# Mutating a minibinder against a Nif11 domain-containing protein

The target is a Nif11 domain-containing protein from Methylococcaceae.

Target sequence: MISSFREALEQARAALPDSSFAKQEGIDPELIHRINAALGSTDTNDAQLKQLLIESRIALPTAWQNHGGCSEELLDTIDRAILK

Starting binder: SYAERVRALRRAHQRGDDKKDILAEFRRLVGDLERALGKLTVDELRDGFEVVRDAMNVLDAFLRANPDDQTGRDIYLALIEIRSSIKEQLEAAQ

Predicted complex (target, then binder):
């Protein structure tokens, strides 16, 4: 059974750059590595997933600021998950 | 105005002002917004939504420079809550 944090983190990950391009977008590549490891593991607990989701929420506006296409729907989804 | 306060915060961060002073002003801004939330017209809610988005963008830049600052993260979470409340109130007014 997939937690709501994991579902939201998967959506955030899809909107974040790969680690090889993260620095160009102003994002710490280690954040991307940590998200990938957490999503690929069944051992990651909800507290760890929530923390990564908050870090992703902070990073996403930076990743999208130059494209004009930042999805408010994605941000709303992440925010609803964080506030649960 | 709230917008002027956010612009002042952006300039303060860009100047390299003391981070404790920046965070204290963010806390005051958040507190003022929280107190205003039951009292805003639809037009004021729309303006407030943009103010909160702009404040979150400034604080995002601050947190990139100060990634371990827990006060900054707590303020960011409070701004997320305010943004969600404004959005809910705007939806209810339709």
């Amino acid at each position: 059974m997939i937690s709501s944090f994991r579902e939201a983190l998967e959506q955030a990950r899809a909107a974040l750059p790969d680690s090889s391009f993260a620095k160009q977008e102003g994002i710490d590549p280690e954040l991307i590595h940590r998200i990938n490891a957490a999503l690929g593991s069944t051992d990651t607990n909800d507290a760890q997933l929530k923390q990564l989701l908050i870090e992703s929420r902070i990073a996403l506006p930076t990743a999208w600021q130059n494209h004009g296409g930042c999805s408010e729907e994605l941000l709303d989804t992440i925010d609803r998950a964080i506030l649960k | 105005s709230y917008a002027e306060r956010v612009r002042a915060l952006r300039r303060a961060h860009q100047r390299g002002d003391d981070k404790k002073d920046i965070l204290a002003e963010f806390r005051r801004l958040v507190g003022d917004l929280e107190r205003a939330l039951g009292k805003l017209t639809v037009d004021e809610l729309r303006d407030g939504f943009e103010v909160v988005r702009d404040a979150m963008n400034v604080l995002d830049a601050f947190l990139r420079a100060n990634p371990d600052d827990q006060t900054g993260r707590d303020i960011y979470l409070a701004l997320i809550e305010i943004r969600s409340s404004i959005k809910e109130q705007l939806e209810a007014a339709q």

Every structure and binding outcome here is computed, and none is measured.

## Round 1: Phe49His and Ile80Asn

Binder Phe49, on helix 3, has no steady target contact, while Ile80, on helix 4, rests against target Asp79 and Leu83. Modeling suggests that, with His and Asn in their places, the binder loses much of its affinity. No reliable bound structure emerges, and the parent stays. A polar amide probably suits Leu83 poorly, though either mutation could be responsible.

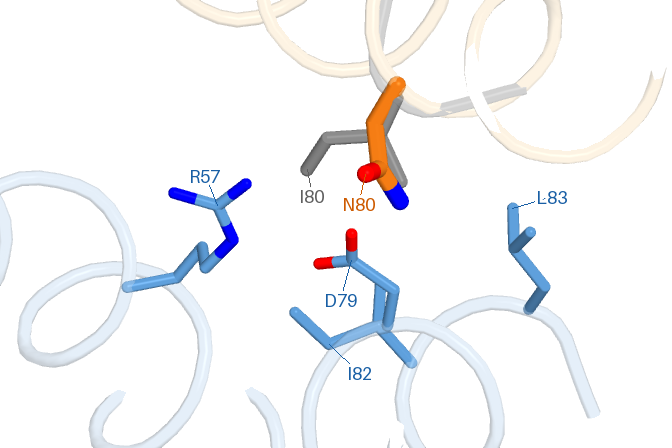
Ile80Asn overlaid on the parent's pose, with the old side chain gray, the new one orange, and target residues including Asp79 and Leu83 blue. Dashes in these pictures mark polar contacts in a single prediction; a bond that most other predictions lack is treated as absent in the text.

## Round 2: Tyr76Gln and Ser84Glu

On binder helix 4, Tyr76 hydrogen-bonds to target Arg57 and leans on Ile58, while Ser84 grazes target Leu83. The variant's predicted grip is far looser than before, and it cannot be placed confidently. Losing the ring may explain this, but so might the added charge.

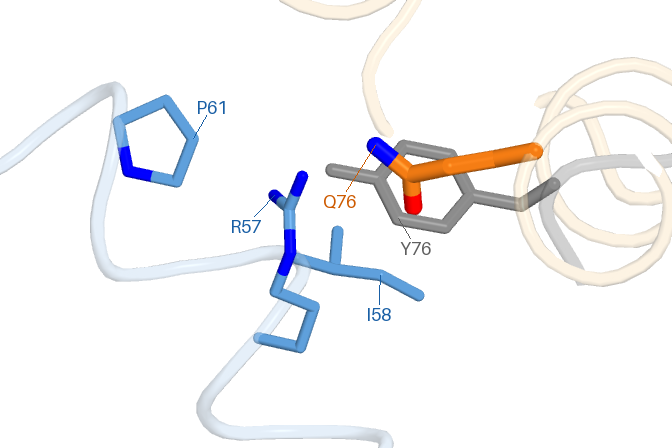
Tyr76Gln beside target Arg57, Ile58 and Pro61.

## Round 3: Asp60Tyr

Binder Asp60, on helix 3, touches target Ile58 and hydrogen-bonds to Thr62. With Tyr here, the modeled grip loosens and the pose becomes uncertain. The ring is probably too bulky for a spot so close to the target helix.

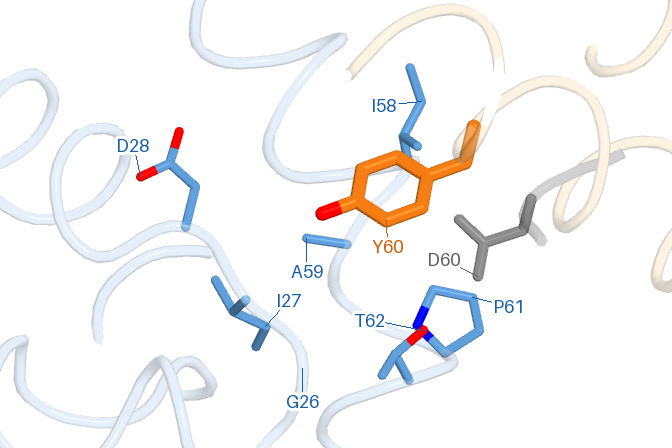
Asp60Tyr among target Ile58, Pro61 and Thr62.

## Round 4: Arg64His and Lys87Asp

Binder Arg64, on helix 3, lies against the target's loop residue Gly26 and hydrogen-bonds to its backbone. Lys87, on helix 4, forms a salt bridge with target Asp76. Introducing both mutations lowers predicted affinity and leaves no dependable pose. An acid facing Asp76 should be repelled, although this round cannot separate the two effects.

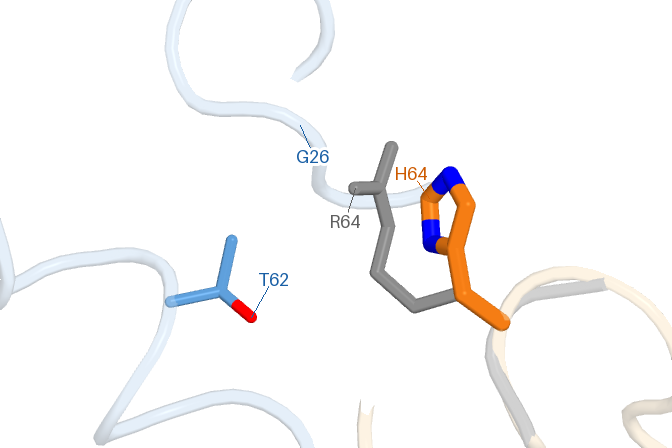
Arg64His overlaid on the parent's pose, near target Gly26 and Thr62.

## Round 5: Gln70Glu and Arg73Glu

On binder helix 4, Gln70 has no consistent partner and Arg73 lies against target Glu55. Modeling suggests that the binder loses affinity when both become Glu. Its placement is unclear, but extra negative charge near Glu55 is a plausible cause.

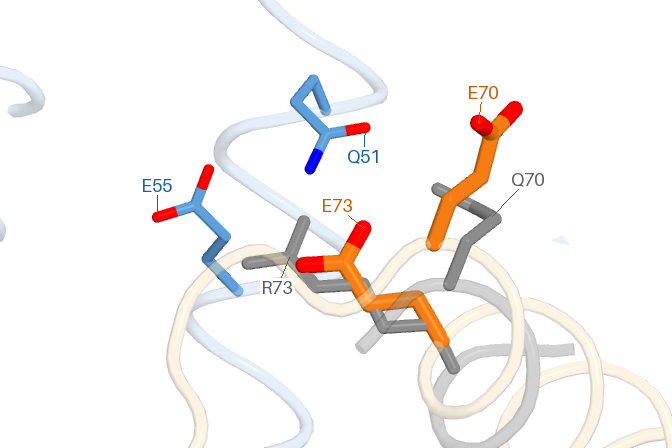
Gln70Glu and Arg73Glu with target Gln51 and Glu55.

## Round 6: Asp60Ser and Ile80Lys

In the parent, Asp60 meets target Ile58 and Thr62, and Ile80 covers target Asp79 and Leu83. This variant's computed grip is much looser, with no convincing pose. Lys might in principle pair with Asp79, yet together with round 1 the result suggests that position 80 prefers a hydrophobic residue. Neither round isolates it.

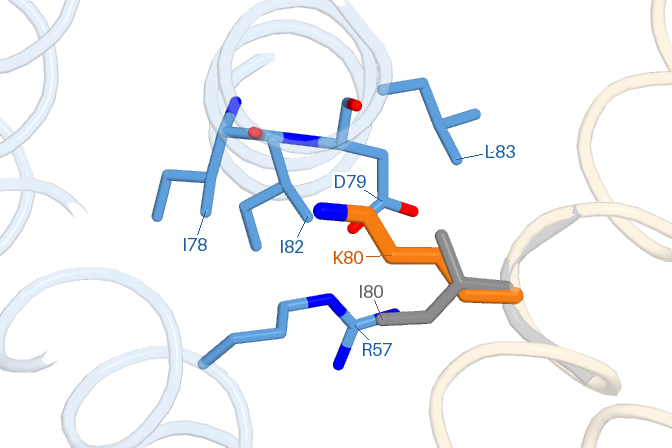
Ile80Lys overlaid on the parent's pose, near target Asp79, Ile82 and Leu83.

## Round 7: Tyr76Gln

Binder Tyr76, the partner of target Arg57 and Ile58, now changes alone. The predicted grip loosens sharply, and no trustworthy complex appears. Tyr76Gln therefore suffices for a loss like that in round 2. Gln can still hydrogen-bond, so the missing ingredient is probably the ring's packing surface.

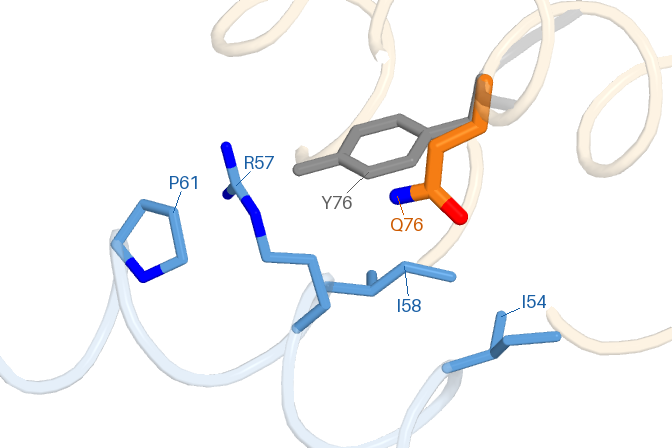
Tyr76Gln overlaid on the parent's pose, near target Ile54, Arg57 and Ile58.

## Round 8: Leu63Trp and Leu77Tyr

Binder Leu63, on helix 3, sits against target Ile58, and Leu77, on helix 4, against target Ile54. Introducing the two aromatics greatly lowers predicted affinity, leaving the pose unresolved. One or both rings may overfill the space and hold the helices off the target.

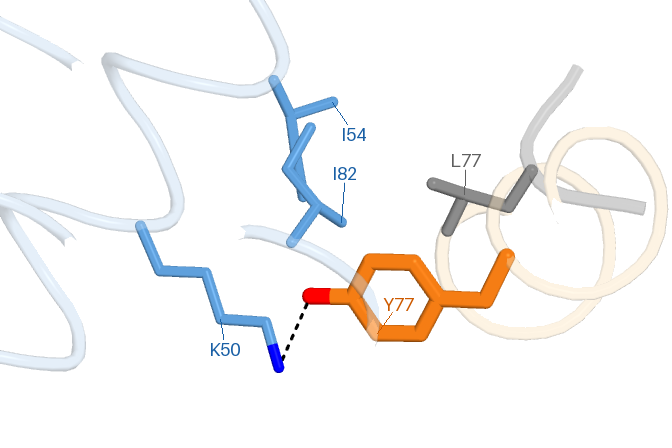
Leu77Tyr with target Lys50, Ile54 and Ile82.

## Round 9: Arg53Ala and Lys87Glu

Binder Arg53, on helix 3, only brushes target Glu72, whereas Lys87 pairs with target Asp76. Modeling suggests that the double mutant loses affinity, and gives it no clear pose. As in round 4, charge reversal opposite Asp76 is suspect, though removing Arg53 also takes positive charge away from this acidic patch.

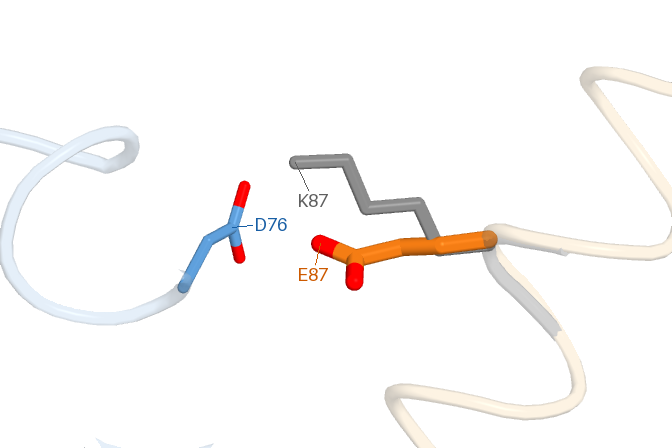
Lys87Glu overlaid on the parent's pose, opposite target Asp76.

## Round 10: Arg64Met

The parent is still the starting design, whose Arg64 hydrogen-bonds to the backbone of target Gly26. The Arg64Met variant's predicted grip is tighter than before. Met settles against target Ile27, suggesting that nonpolar packing is worth more here than a hydrogen bond to the loop. This variant becomes the parent.

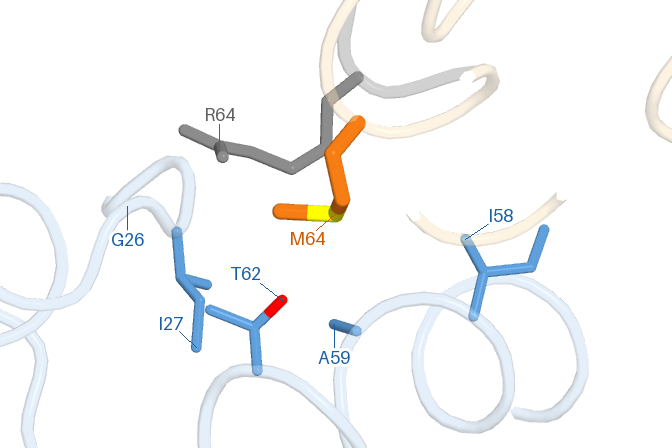
Arg64Met near target Gly26, Ile27 and Ile58.

## Round 11: Met64His and Arg83Gly

Binder Met64 touches target Ile27. Arg83, on helix 4, forms salt bridges with target Glu72, Asp76 and Asp79, but also sits near the positive Arg57. The modeled grip of the double mutant neither tightens nor loosens appreciably, and the parent stays.

The binder does shift. His64 hydrogen-bonds to target Thr62, and Gly83 skims target Leu83. Binder Arg53 reaches target Asp76 and Asp79, and Phe49 finds Leu83, while binder Tyr76, Ile80 and Glu81 lose interactions. The new salt bridge from Arg53 to Asp76 may compensate for the missing Arg83.

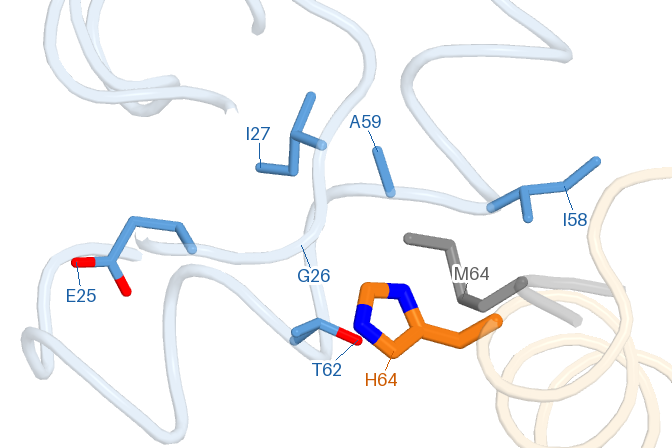
Met64His near target Ile27 and Thr62.

## Round 12: Glu81Leu

Binder Glu81, on helix 4, lies against target Leu83. Introducing Leu lowers predicted affinity steeply, and no firm pose remains. The contacts do not explain this, since two leucines would ordinarily pack well.

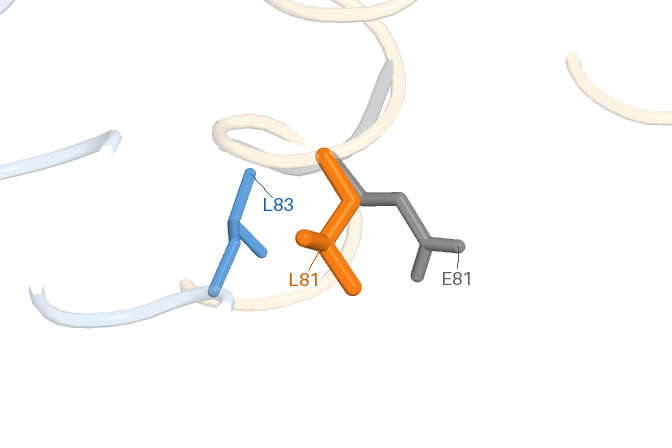
Glu81Leu overlaid on the parent's pose, beside target Leu83.

## Round 13: Tyr76Phe and Glu88Asp

Binder Tyr76 hydrogen-bonds to target Arg57 and touches Ile58, while Glu88, further along helix 4, has no stable contact. Modeling suggests that the binder gains affinity with these mutations, and both are carried forward. Phe76 packs against Arg57 and Ile58, and Asp88 forms a salt bridge with target Arg80. The hydroxyl appears dispensable if the ring stays, but either mutation could supply the gain.

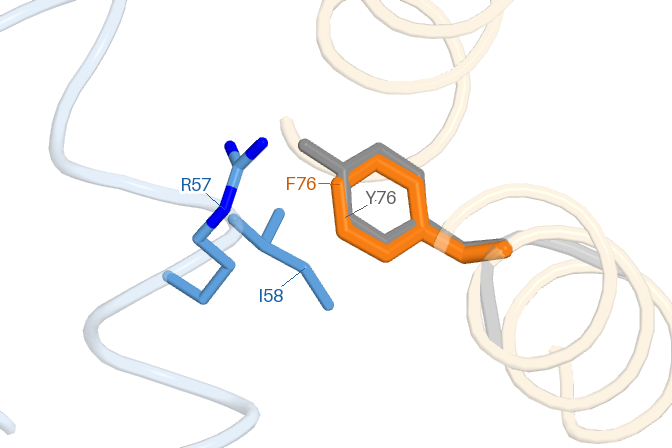
Tyr76Phe with target Arg57 and Ile58.

## Round 14: Asp60Glu and Asp88Pro

In the new parent, Asp60 rests on target Ile58 and Pro61, and Asp88 pairs with target Arg80. The variant's predicted grip is about as tight as before, so the parent stays. Glu60 keeps the Pro61 contact and pairs with target Arg57, while Pro88 has no lasting partner. One salt bridge may offset the other, or neither may matter much.

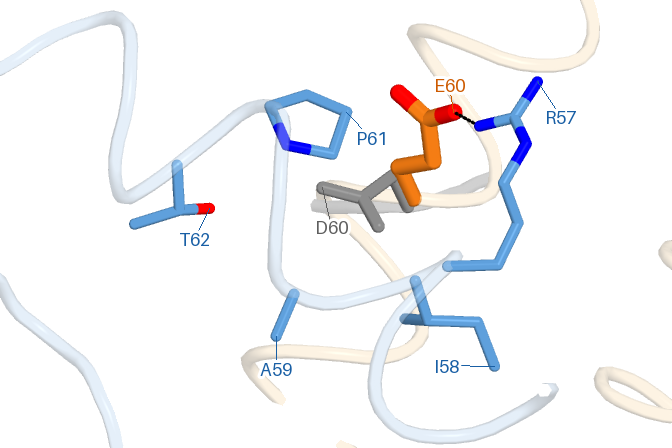
Asp60Glu near target Arg57, Ile58 and Pro61.

## Round 15: Asp60Ser and Glu81Arg

Binder Asp60 again starts against target Ile58 and Pro61, and Glu81 against target Leu83. The computed grip of this variant tightens greatly, making it the parent.

Ser60 touches Pro61 and hydrogen-bonds to the backbone of target Ile58 and Thr62, as well as the Thr62 side chain. Arg81 stays on Leu83, binder Phe49 gains target Glu72, and Asp88 loses its salt bridge. Serine's small hydroxyl side chain plausibly fits closely against the helix, while Arg81 may suit the acidic surface nearby. Their contributions are not separated, but seeing Ser60 here points toward Ile80Lys as the trouble in round 6.

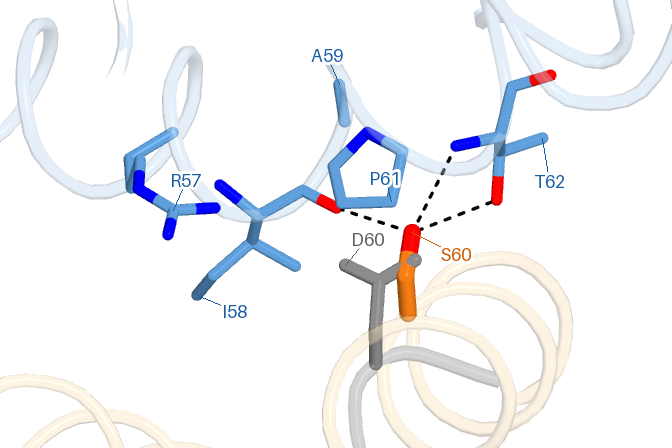
Asp60Ser with target Ile58, Pro61 and Thr62.

## Round 16: Phe76Leu and Arg83Trp

Binder Phe76 covers target Arg57 and Ile58, and Arg83 engages target Glu72, Asp76 and Asp79. Introducing Leu and Trp lowers predicted affinity by a wide margin, so the parent stays.

Leu76 keeps only Ile58, and Trp83 lies across target Asp76, Asp79 and Arg80 without salt bridges. Binder Arg53 takes over Asp76 and Asp79 but approaches target Arg57. Meanwhile, binder Ser60 loses its hydrogen bonds to the target backbone, and Phe49 leaves Glu72. Reduced packing at 76, added bulk at 83, or both may disturb the fit.

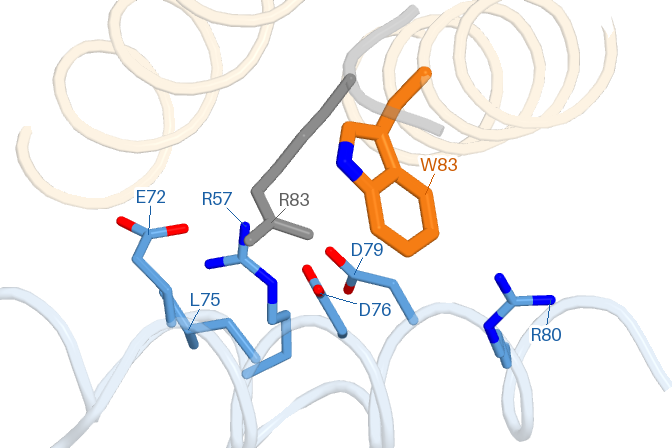
Arg83Trp among target Glu72, Asp76, Asp79 and Arg80.

## The resulting design

The best design comes from round 15 and is predicted to bind far better than the start. It carries Asp60Ser, Arg64Met, Tyr76Phe, Glu81Arg and Glu88Asp.

Final binder: SYAERVRALRRAHQRGDDKKDILAEFRRLVGDLERALGKLTVDELRDGFEVVRDAMNVLSAFLMANPDDQTGRDIFLALIRIRSSIKDQLEAAQ

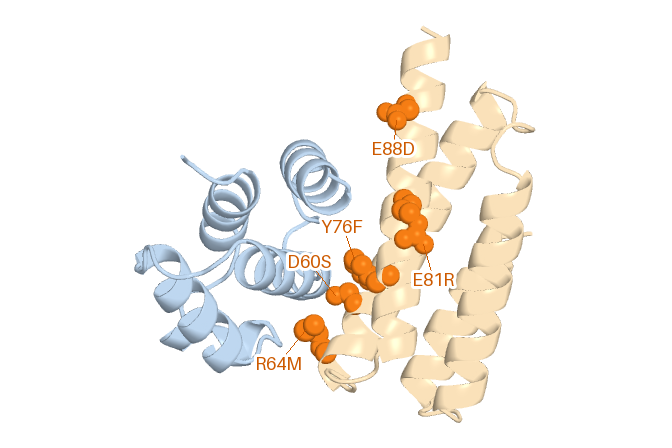
The final complex, with the target pale blue, the binder pale orange and the mutated side chains as orange spheres.

## What this target wants

The predictions favor a nonpolar face on binder helices 3 and 4. Phe76 covers target Arg57 and Ile58, Leu63 and Leu77 meet target Ile58 and Ile54, and Ile80 rests on target Asp79 and Leu83. Binder Met64 ends up against target Ile58, Ala59 and Thr62. The ring at 76 and Met at 64 have the most direct support, from single mutations.

Around that face, the models favor a small hydrogen-bonding residue at binder position 60 and positive side chains at 83 and 87, facing the patch of target Glu72, Asp76 and Asp79. Arg83 can be spared in one shifted pose. Position 81 accommodates Glu or Arg, but not Leu.

The predictions also argue against Tyr at 60 and Gln at 76. Less certainly, because the mutations come in pairs, they discourage polar residues at 80, large aromatics at 63 and 77, and acids facing target Glu55 or Asp76.